Biochemist: The target is a 3'-5' exonuclease from Pseudomonadota, possibly just one domain of it, and the binder is a 65-residue miniprotein.

The target's sequence is: MNTFYLDTETTGLHPATDELVEIAVVDDAGNIVLDTLLRPAESTAWPDAQRIHGISPDDVAMAPTREDVLPELLALVTGARLVIYNADFDLGFLPEVATAADQVSCCMLDFAEHIGDWNDYRWHKLDSAANYVGFHWPGSKHRAAADALACRAVWQYLRRQDDQP

The starting binder's is: MIELTEIVRYPDSITFTFKKDGDALYVYVAGDNIYAYPDAYAEENSITAEDAKEAREEAREIANQ

This is the structural model for those sequences.
């Protein structure tokens, strides 16, 4: 079963009213196998989200739509393990992906379990988890490909801990 | 400790906002799906896995009313 790491960028936090502006998928070897901006159907500006990920309305003006990319995305993840940091956030925007993948794992929850001696099993943001495992960021944080690579690094670290005698 | 602060109803979904010590957890209910996630753009916060479980249960109960 192939393992892929997925991350998205959005116009905001709410799938009911916000839309995707970027998707990336990384394979287990660290190759970026999907990396695309997306043009939202309704949204015309997203200043709060733009401050975080740097993607402007102008950046996506000529990008494919979510519907243009979805067949390629589903073909990649069908029958695979999909690993996402904070999976319920991204899956709210991509419920089709949850159906197509054989398995979805939330790396954020697995990392929180690993740190579990800190009381209450609180969640840690990706940046903190990536720094904990020694990931070196290849560029801007909060871009989908960079974040998917960080998620991969955290996940592979956790799997190596499981393999230790 | 985690407290429901806002409910927004749409024709085919409901969005819940929960707060704990100023930190947000969102629950998105659409059809049979329930998604619970902390604020993806926030710093590390006080929200725990148990808080999310309680929020999902409360949201599910309200959505079924």
């Amino acid at each position: 079963m192939n393992t892929f790491y997925l991350d998205t960028e959005t116009t905001g936090l709410h799938p009911a009213t916000d839309e995707l502006v970027e998707i990336a998928v990384v394979d287990d070897a660290g190759n970026i196998v999907l990396d695309t901006l997306l043009r939202p159907a309704e949204s015309t500006a997203w200043p709060d989200a733009q401050r975080i990920h740097g993607i402007s309305p102008d950046d996506v003006a000529m990008a494919p739509t979510r519907e243009d990319v979805l067949p390629e995305l589903l073909a990649l993840v069908t029958g695979a393990r999909l690993v996402i940091y904070n999976a319920d956030f991204d899956l709210g925007f991509l419920p089709e992906v949850a159906t197509a993948a054989d398995q979805v794992s939330c790396c954020m929850l697995d990392f929180a379990e690993h740190i579990g001696d800190w009381n209450d099993y609180r969640w840690h943001k990706l940046d903190s988890a990536a720094n904990y495992v020694g990931f070196h960021w290849p560029g801007s944080k909060h871009r989908a490909a960079a974040d998917a690579l960080a998620c991969r690094a955290v996940w592979q670290y956790l799997r190596r801990q499981d393999d230790q005698p | 400790m985690i407290e429901l602060t806002e409910i927004v109803r749409y024709p085919d979904s409901i969005t819940f906002t929960f707060k704990k010590d100023g930190d947000a957890l969102y629950v998105y209910v659409a059809g049979d799906n329930i998604y619970a996630y902390p604020d993806a753009y926030a710093e590390e916060n006080s929200i725990t896995a148990e808080d999310a479980k309680e929020a999902r249960e409360e949201a599910r109960e309200i959505a079924n009313q």

Where does the binder sit?

Structural biologist: Across the target's loop from L13 to T17, a helical patch around D88 and F89, and another loop from Y121 to K125. Every structure and binding effect here is computed rather than measured. Each round modifies the template, meaning the best design so far.

Biochemist: Round one is Y to F at position 26, a third-strand residue lying against the target's L13 and H14. How does it compare with the template?

Structural biologist: It's predicted to bind comparably, so the template stands. Phenylalanine keeps both contacts, suggesting the hydroxyl adds little. Elsewhere, the binder's A49 gains a backbone hydrogen bond with the target's Y121, without evident benefit.

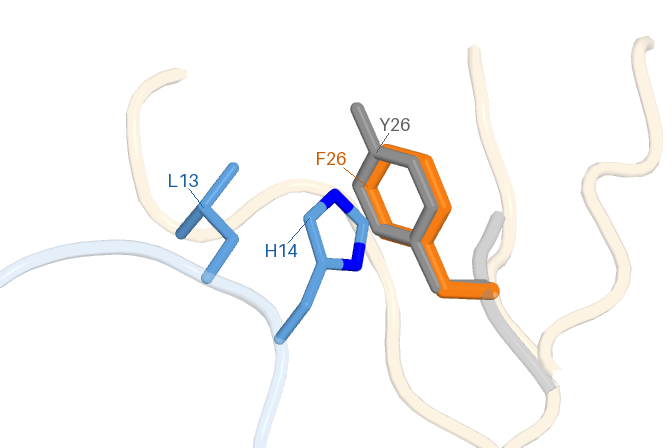
Y to F at position 26 beside the target's L13 and H14, with the old side chain gray, the new one orange and target residues blue. These views use one predicted model apiece and draw its polar contacts as dashes; the text goes by what most predictions agree on, which may be fewer bonds.

Biochemist: Next is D to P at position 39, a loop residue resting on the target's L13. What happens to the bound state?

Structural biologist: It's predicted to be destabilised, so aspartate stays. Proline only grazes that leucine, and its ring may force an unsuitable backbone shape here.

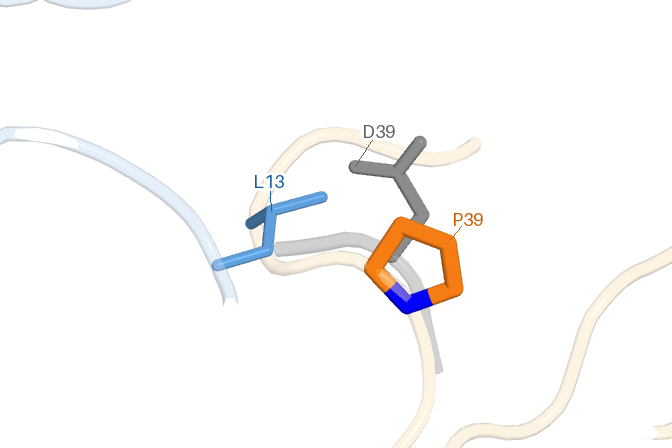
D to P at position 39, with the target's L13.

Biochemist: Is Y to R at position 10 a better binder? That first-strand tyrosine covers the target's A16 and T17.

Structural biologist: No, they're predicted to be on par, and the template is unchanged. Arginine reaches only the alanine, and the binder's N45 loses a backbone hydrogen bond to the target's R122. Neither lost contact seems essential.

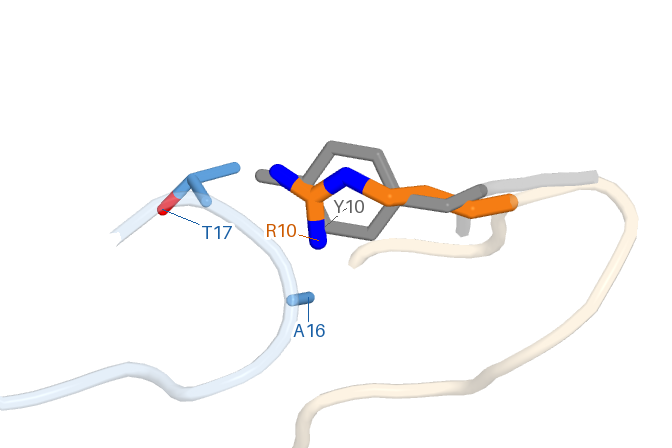
Y to R at position 10, with the target's A16 and T17.

Biochemist: Now Y to N at position 35, Y to H at 37 and E to I at 44. In the fourth strand, Y35 lies on the target's D88, L91 and G92, while Y37 meets its D88 and F89 and hydrogen-bonds to its L13 backbone. E44, in a loop, brushes the target's R122. Briefly, how does binding change?

Structural biologist: Predicted binding erodes severely, and the swaps are dropped. The binder can't be placed reliably, so there are no new contacts to read. Replacing two well-packed rings with smaller polar groups is a plausible cause, but no swap is isolated.

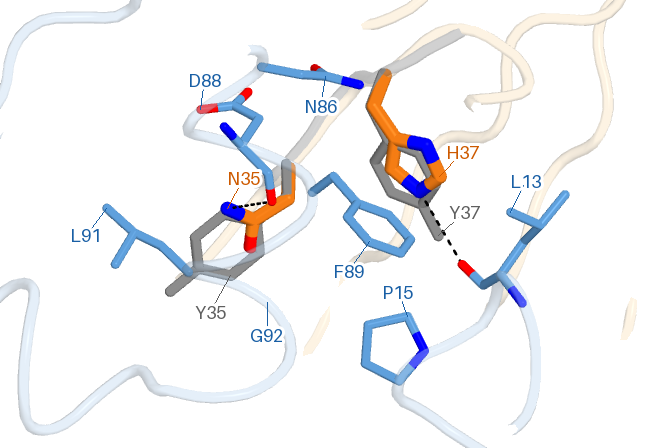
Y to H at position 37 and Y to N at 35, with target residues including L13, D88, F89, L91 and G92.

Biochemist: A to S at position 49 alters a helix residue that just skims the target's Y121. Should I worry about binding?

Structural biologist: No, it's predicted to enhance it, and this becomes the template. Serine hydrogen-bonds to the target's W123 and pairs backbone to backbone with its Y121. The binder's T48 also settles on that tyrosine, and its Y41 bonds to the target's T10 backbone. The backbone pairing appeared in round one without helping, so the other additions probably matter.

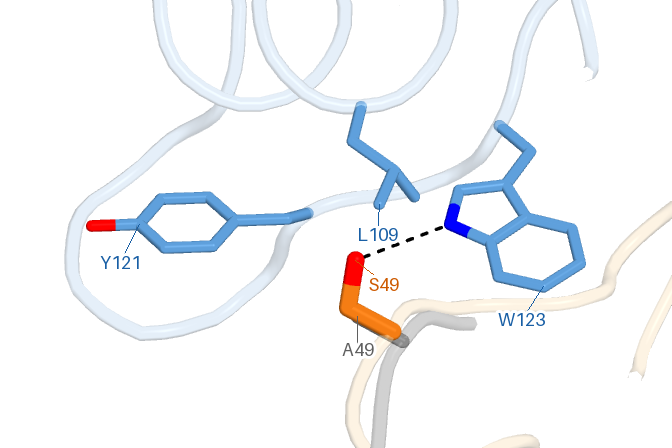
A to S at position 49, with the target's L109, Y121 and W123.

Biochemist: Take Y to K at position 37, A to L at 40 and Y to A at 41. Y37 sits as before. In the following loop, A40 touches the target's F89, and Y41 hydrogen-bonds to its E9 and T10 while contacting its L13, I52 and H53. Which way does affinity move?

Structural biologist: Sharply downward in the prediction, so none is kept. No trustworthy bound arrangement emerges. Two aromatic rings are gone and leucine may crowd its spot, though I can't divide the blame.

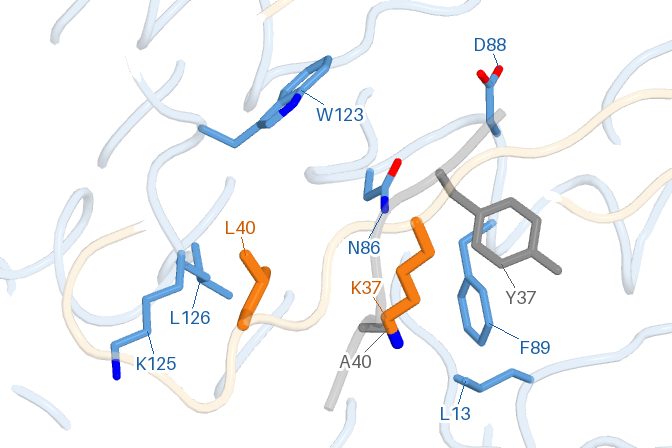
Y to K at position 37 and A to L at 40, with target residues including L13, N86, D88 and F89.

Biochemist: And A to P at position 40 alone, where alanine touches the target's F89? How does that compare?

Structural biologist: It's predicted to bind better, making it the new template. Proline contacts both F89 and L13 on the target. The binder's P38 gains a backbone hydrogen bond to the target's N86, while its Y41 loses one to the target's T10. The compact ring probably fills a hydrophobic gap and steadies the loop, whereas proline one position earlier weakened a contact.

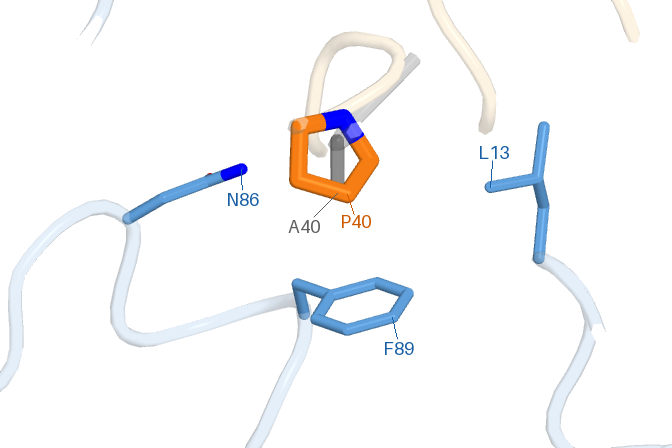
A to P at position 40, with the target's L13, N86 and F89.

Biochemist: S to L at position 49 replaces the serine bonded to the target's W123 and Y121. What's the impact on the bound state?

Structural biologist: Its predicted stability is about the same, so serine remains. Leucine loses the tryptophan bond, keeps the backbone pairing and packs against the target's A112 and Y121. The binder's I47 and T48 lose contacts with that target loop, while its E44 bonds to the target's H124. Gains and losses seem to cancel.

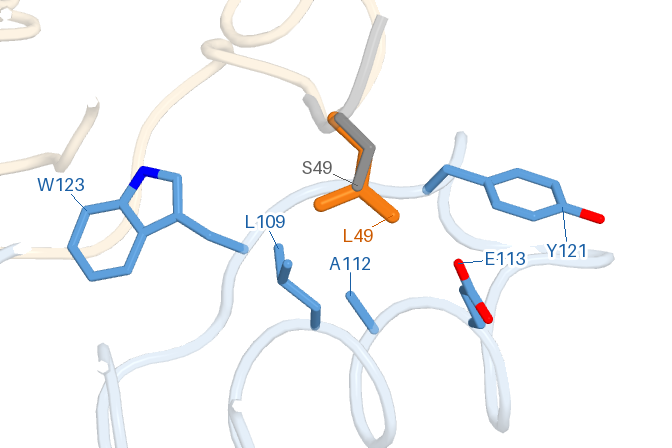
S to L at position 49, with the target's L109, A112, E113, Y121 and W123.

Biochemist: Consider Y to I at position 10, Y to I at 28 and Y to T at 35. These strand tyrosines cover, respectively, the target's A16 and T17; its P15, A16 and G92; and its D88, L91 and G92. Is this a better binder?

Structural biologist: No, it's predicted to be far poorer, and is discarded. The binder's I10 scarcely reaches the target's A16, I28 keeps only the target's P15, and T35 only its D88. Shorter, branched side chains apparently can't span this surface. Since position 10 tolerated arginine, I suspect 28 and 35 more.

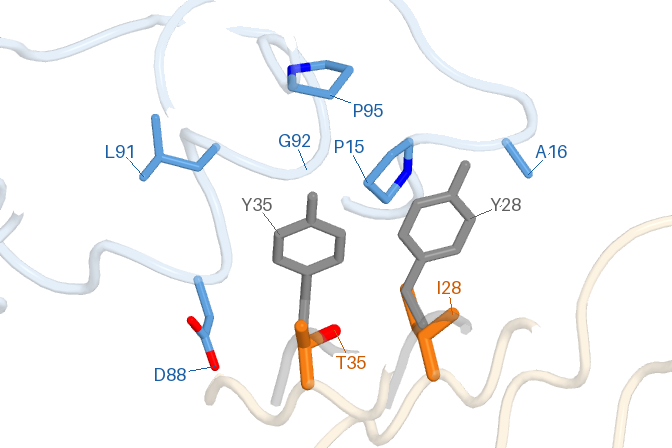
Y to T at position 35 and Y to I at 28, with target residues including P15, A16, D88, L91 and G92.

Biochemist: Then Y to W at position 28, A to M at 36 and S to A at 46. Y28 covers that same patch, A36 in the fourth strand hydrogen-bonds through its backbone to the target's D88, and the loop's S46 grazes the target's R122. In short, what's the effect?

Structural biologist: They erode predicted binding, so the template holds. All three positions keep their contacts, but the binder's T48 leaves the target's Y121, and its R56 loses a salt bridge to the target's D88. The extra bulk may shift the fit, but the contacts don't identify a culprit.

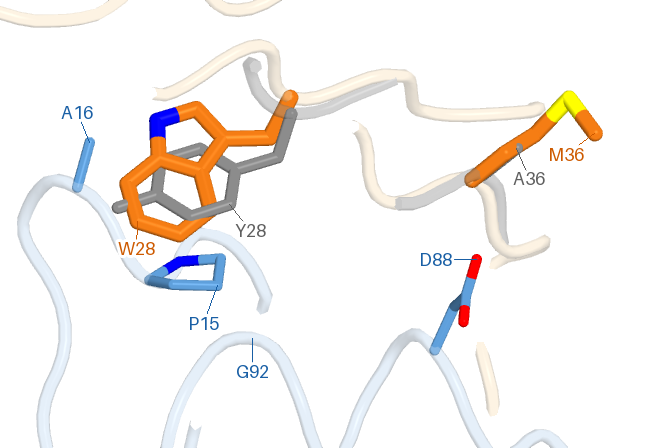
Y to W at position 28 and A to M at 36, with the target's P15, A16, D88 and G92.

Biochemist: Is there cause for concern with A to I at position 36, given its backbone bond to the target's D88?

Structural biologist: No, the prediction leaves binding much as it is, and alanine stays. The bond survives, as it did with methionine, presumably because it needs no particular side chain. The binder's R56 salt bridge goes again, so that loss alone probably doesn't explain the previous round.

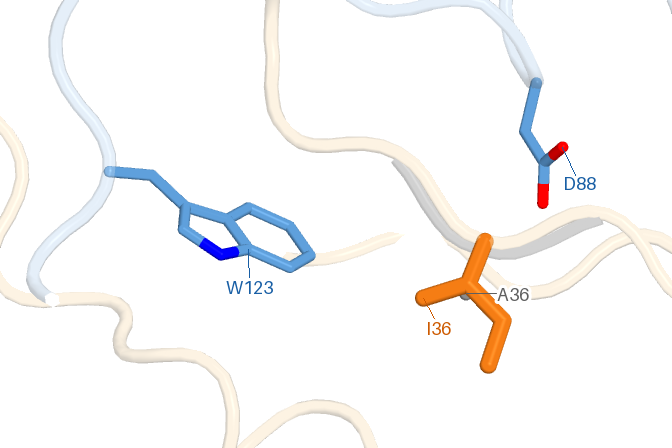
A to I at position 36, with the target's D88 and W123.

Biochemist: Where does affinity go with D to N at position 39, the aspartate against the target's L13?

Structural biologist: It's predicted to stay put, so the template does too. Asparagine keeps the contact. The charge looks dispensable, which suggests proline's trouble was its shape.

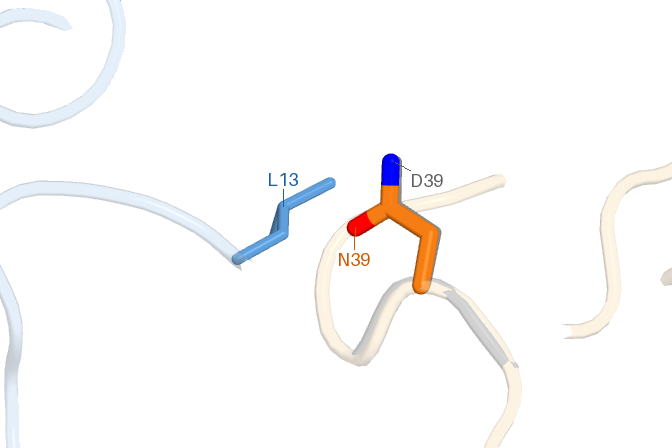
D to N at position 39, with the target's L13.

Biochemist: Now P to F at position 38, Y to W at 41 and S to L at 49. The loop's P38 touches the target's N86, M108 and W123, with a backbone bond to the asparagine. Y41 bonds to the target's E9 and meets its L13, I52 and H142. S49 holds the target's Y121 and W123. How does this compare?

Structural biologist: It's predicted to bind better, and all three enter the template. F38 keeps the backbone bond and lies on the target's M108 and W123. W41 gives up the hydrogen bond but spreads over the target's G12, L13, A49 and I52. L49 meets the target's L109, A112, E113 and Y121. The binder's Y37 and N45 gain hydrogen bonds, while its L25, D39 and A52 lose contacts. Broader hydrophobic packing is the likely reason. Leucine alone was neutral, which points to one or both new rings, or to the combination.

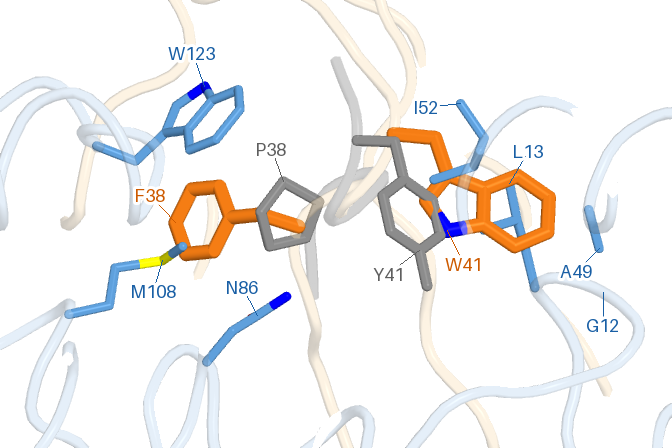
Y to W at position 41 and P to F at 38, with the target's G12, L13, A49, I52, N86, M108 and W123.

Biochemist: What does Y to W at position 35, over the target's D88, L91 and G92, do to the bound state?

Structural biologist: It's essentially unaltered in the prediction, so tyrosine stays. Tryptophan keeps those contacts and adds the target's A98. Either broad ring seems sufficient.

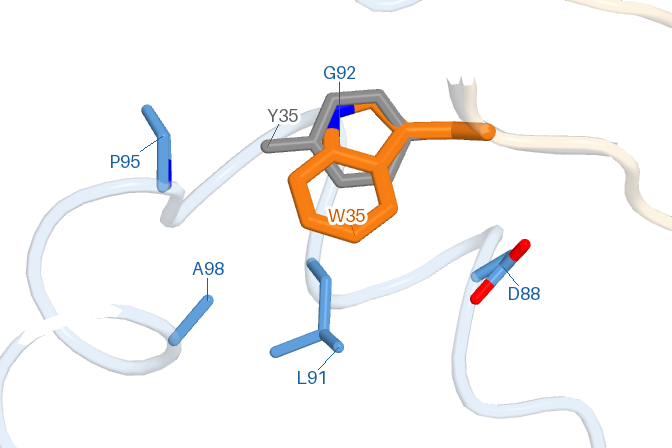
Y to W at position 35, with the target's D88, L91, G92, P95 and A98.

Biochemist: R to A at position 56 replaces the helix arginine salt-bridged to the target's D88. Is that a better binder?

Structural biologist: No, the two are on par as modelled, and arginine is retained. Alanine makes no lasting contact, so the bridge appears to contribute little, perhaps because water competes for both charges.

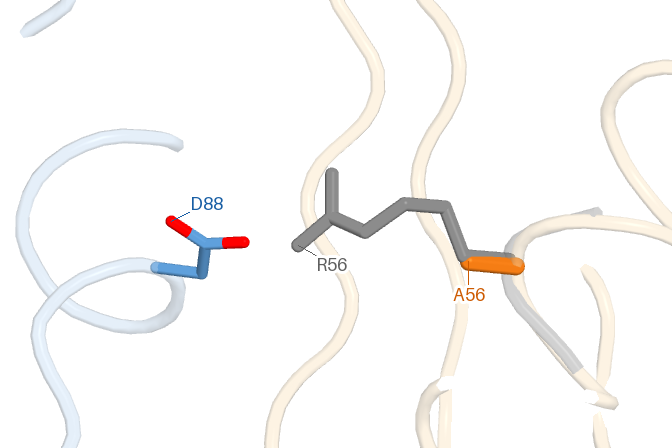
R to A at position 56, with the target's D88.

Biochemist: Take S to L at position 13, Y to V at 28 and W to Q at 41. S13, in the second strand, skims the target's A16. Y28 covers its P15, A16 and G92, and W41 its G12, L13, A49 and I52. Briefly, what happens?

Structural biologist: Predicted binding erodes badly, so the template stands. The new leucine reaches the target's A16, but valine keeps only its P15, and glutamine only its I52, plus a new hydrogen bond to its H142. The binder's Y37 and P40 also lose contacts, though its D39 regains one. Removing two rings probably costs more than the additions repay, but their separate effects are unknown.

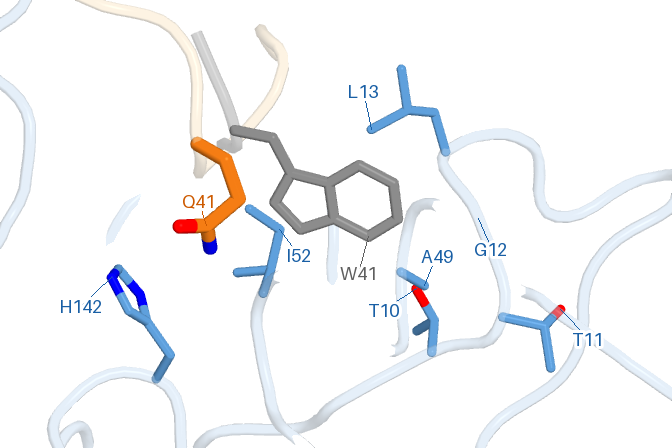
W to Q at position 41, with target residues including G12, L13, A49, I52 and H142.

Biochemist: Which design is best overall?

Structural biologist: The one from round thirteen, carrying F38, P40, W41 and L49. It's predicted to bind far better than the start, with a confidently modelled interface.

Its sequence is: MIELTEIVRYPDSITFTFKKDGDALYVYVAGDNIYAYFDPWAEENSITLEDAKEAREEAREIANQ

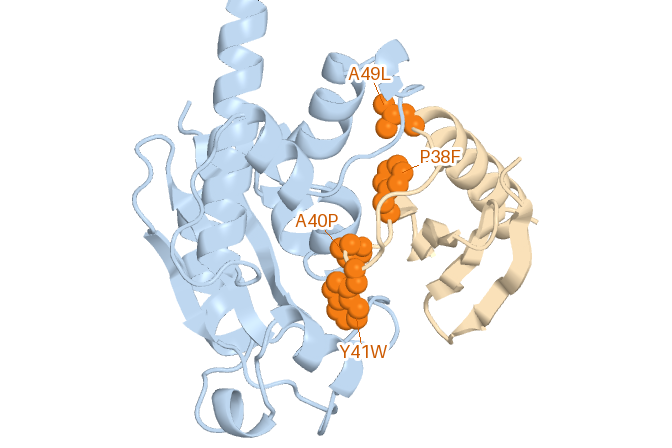
The final complex, with the target pale blue, the binder pale orange and side chains that differ from the start as orange spheres.

Biochemist: So what does this target want from a binder?

Structural biologist: The predictions favor aromatic rings at binder positions 28, 35, 37 and 41, covering the target's L13 loop, its patch from D88 to G92, and its I52. That evidence comes largely from combined swaps, as does the case for phenylalanine at 38 against the target's M108 and W123. They favor proline at 40, between the target's L13 and F89, and serine or leucine at 49, beside its Y121. Binder positions 10, 26, 36 and 56 each tolerate the single swap tried, and 39 accepts asparagine. They argue against proline at 39, against the bulkier combination tried at 28 and 36, and most strongly against trading several interface rings for smaller or more polar side chains.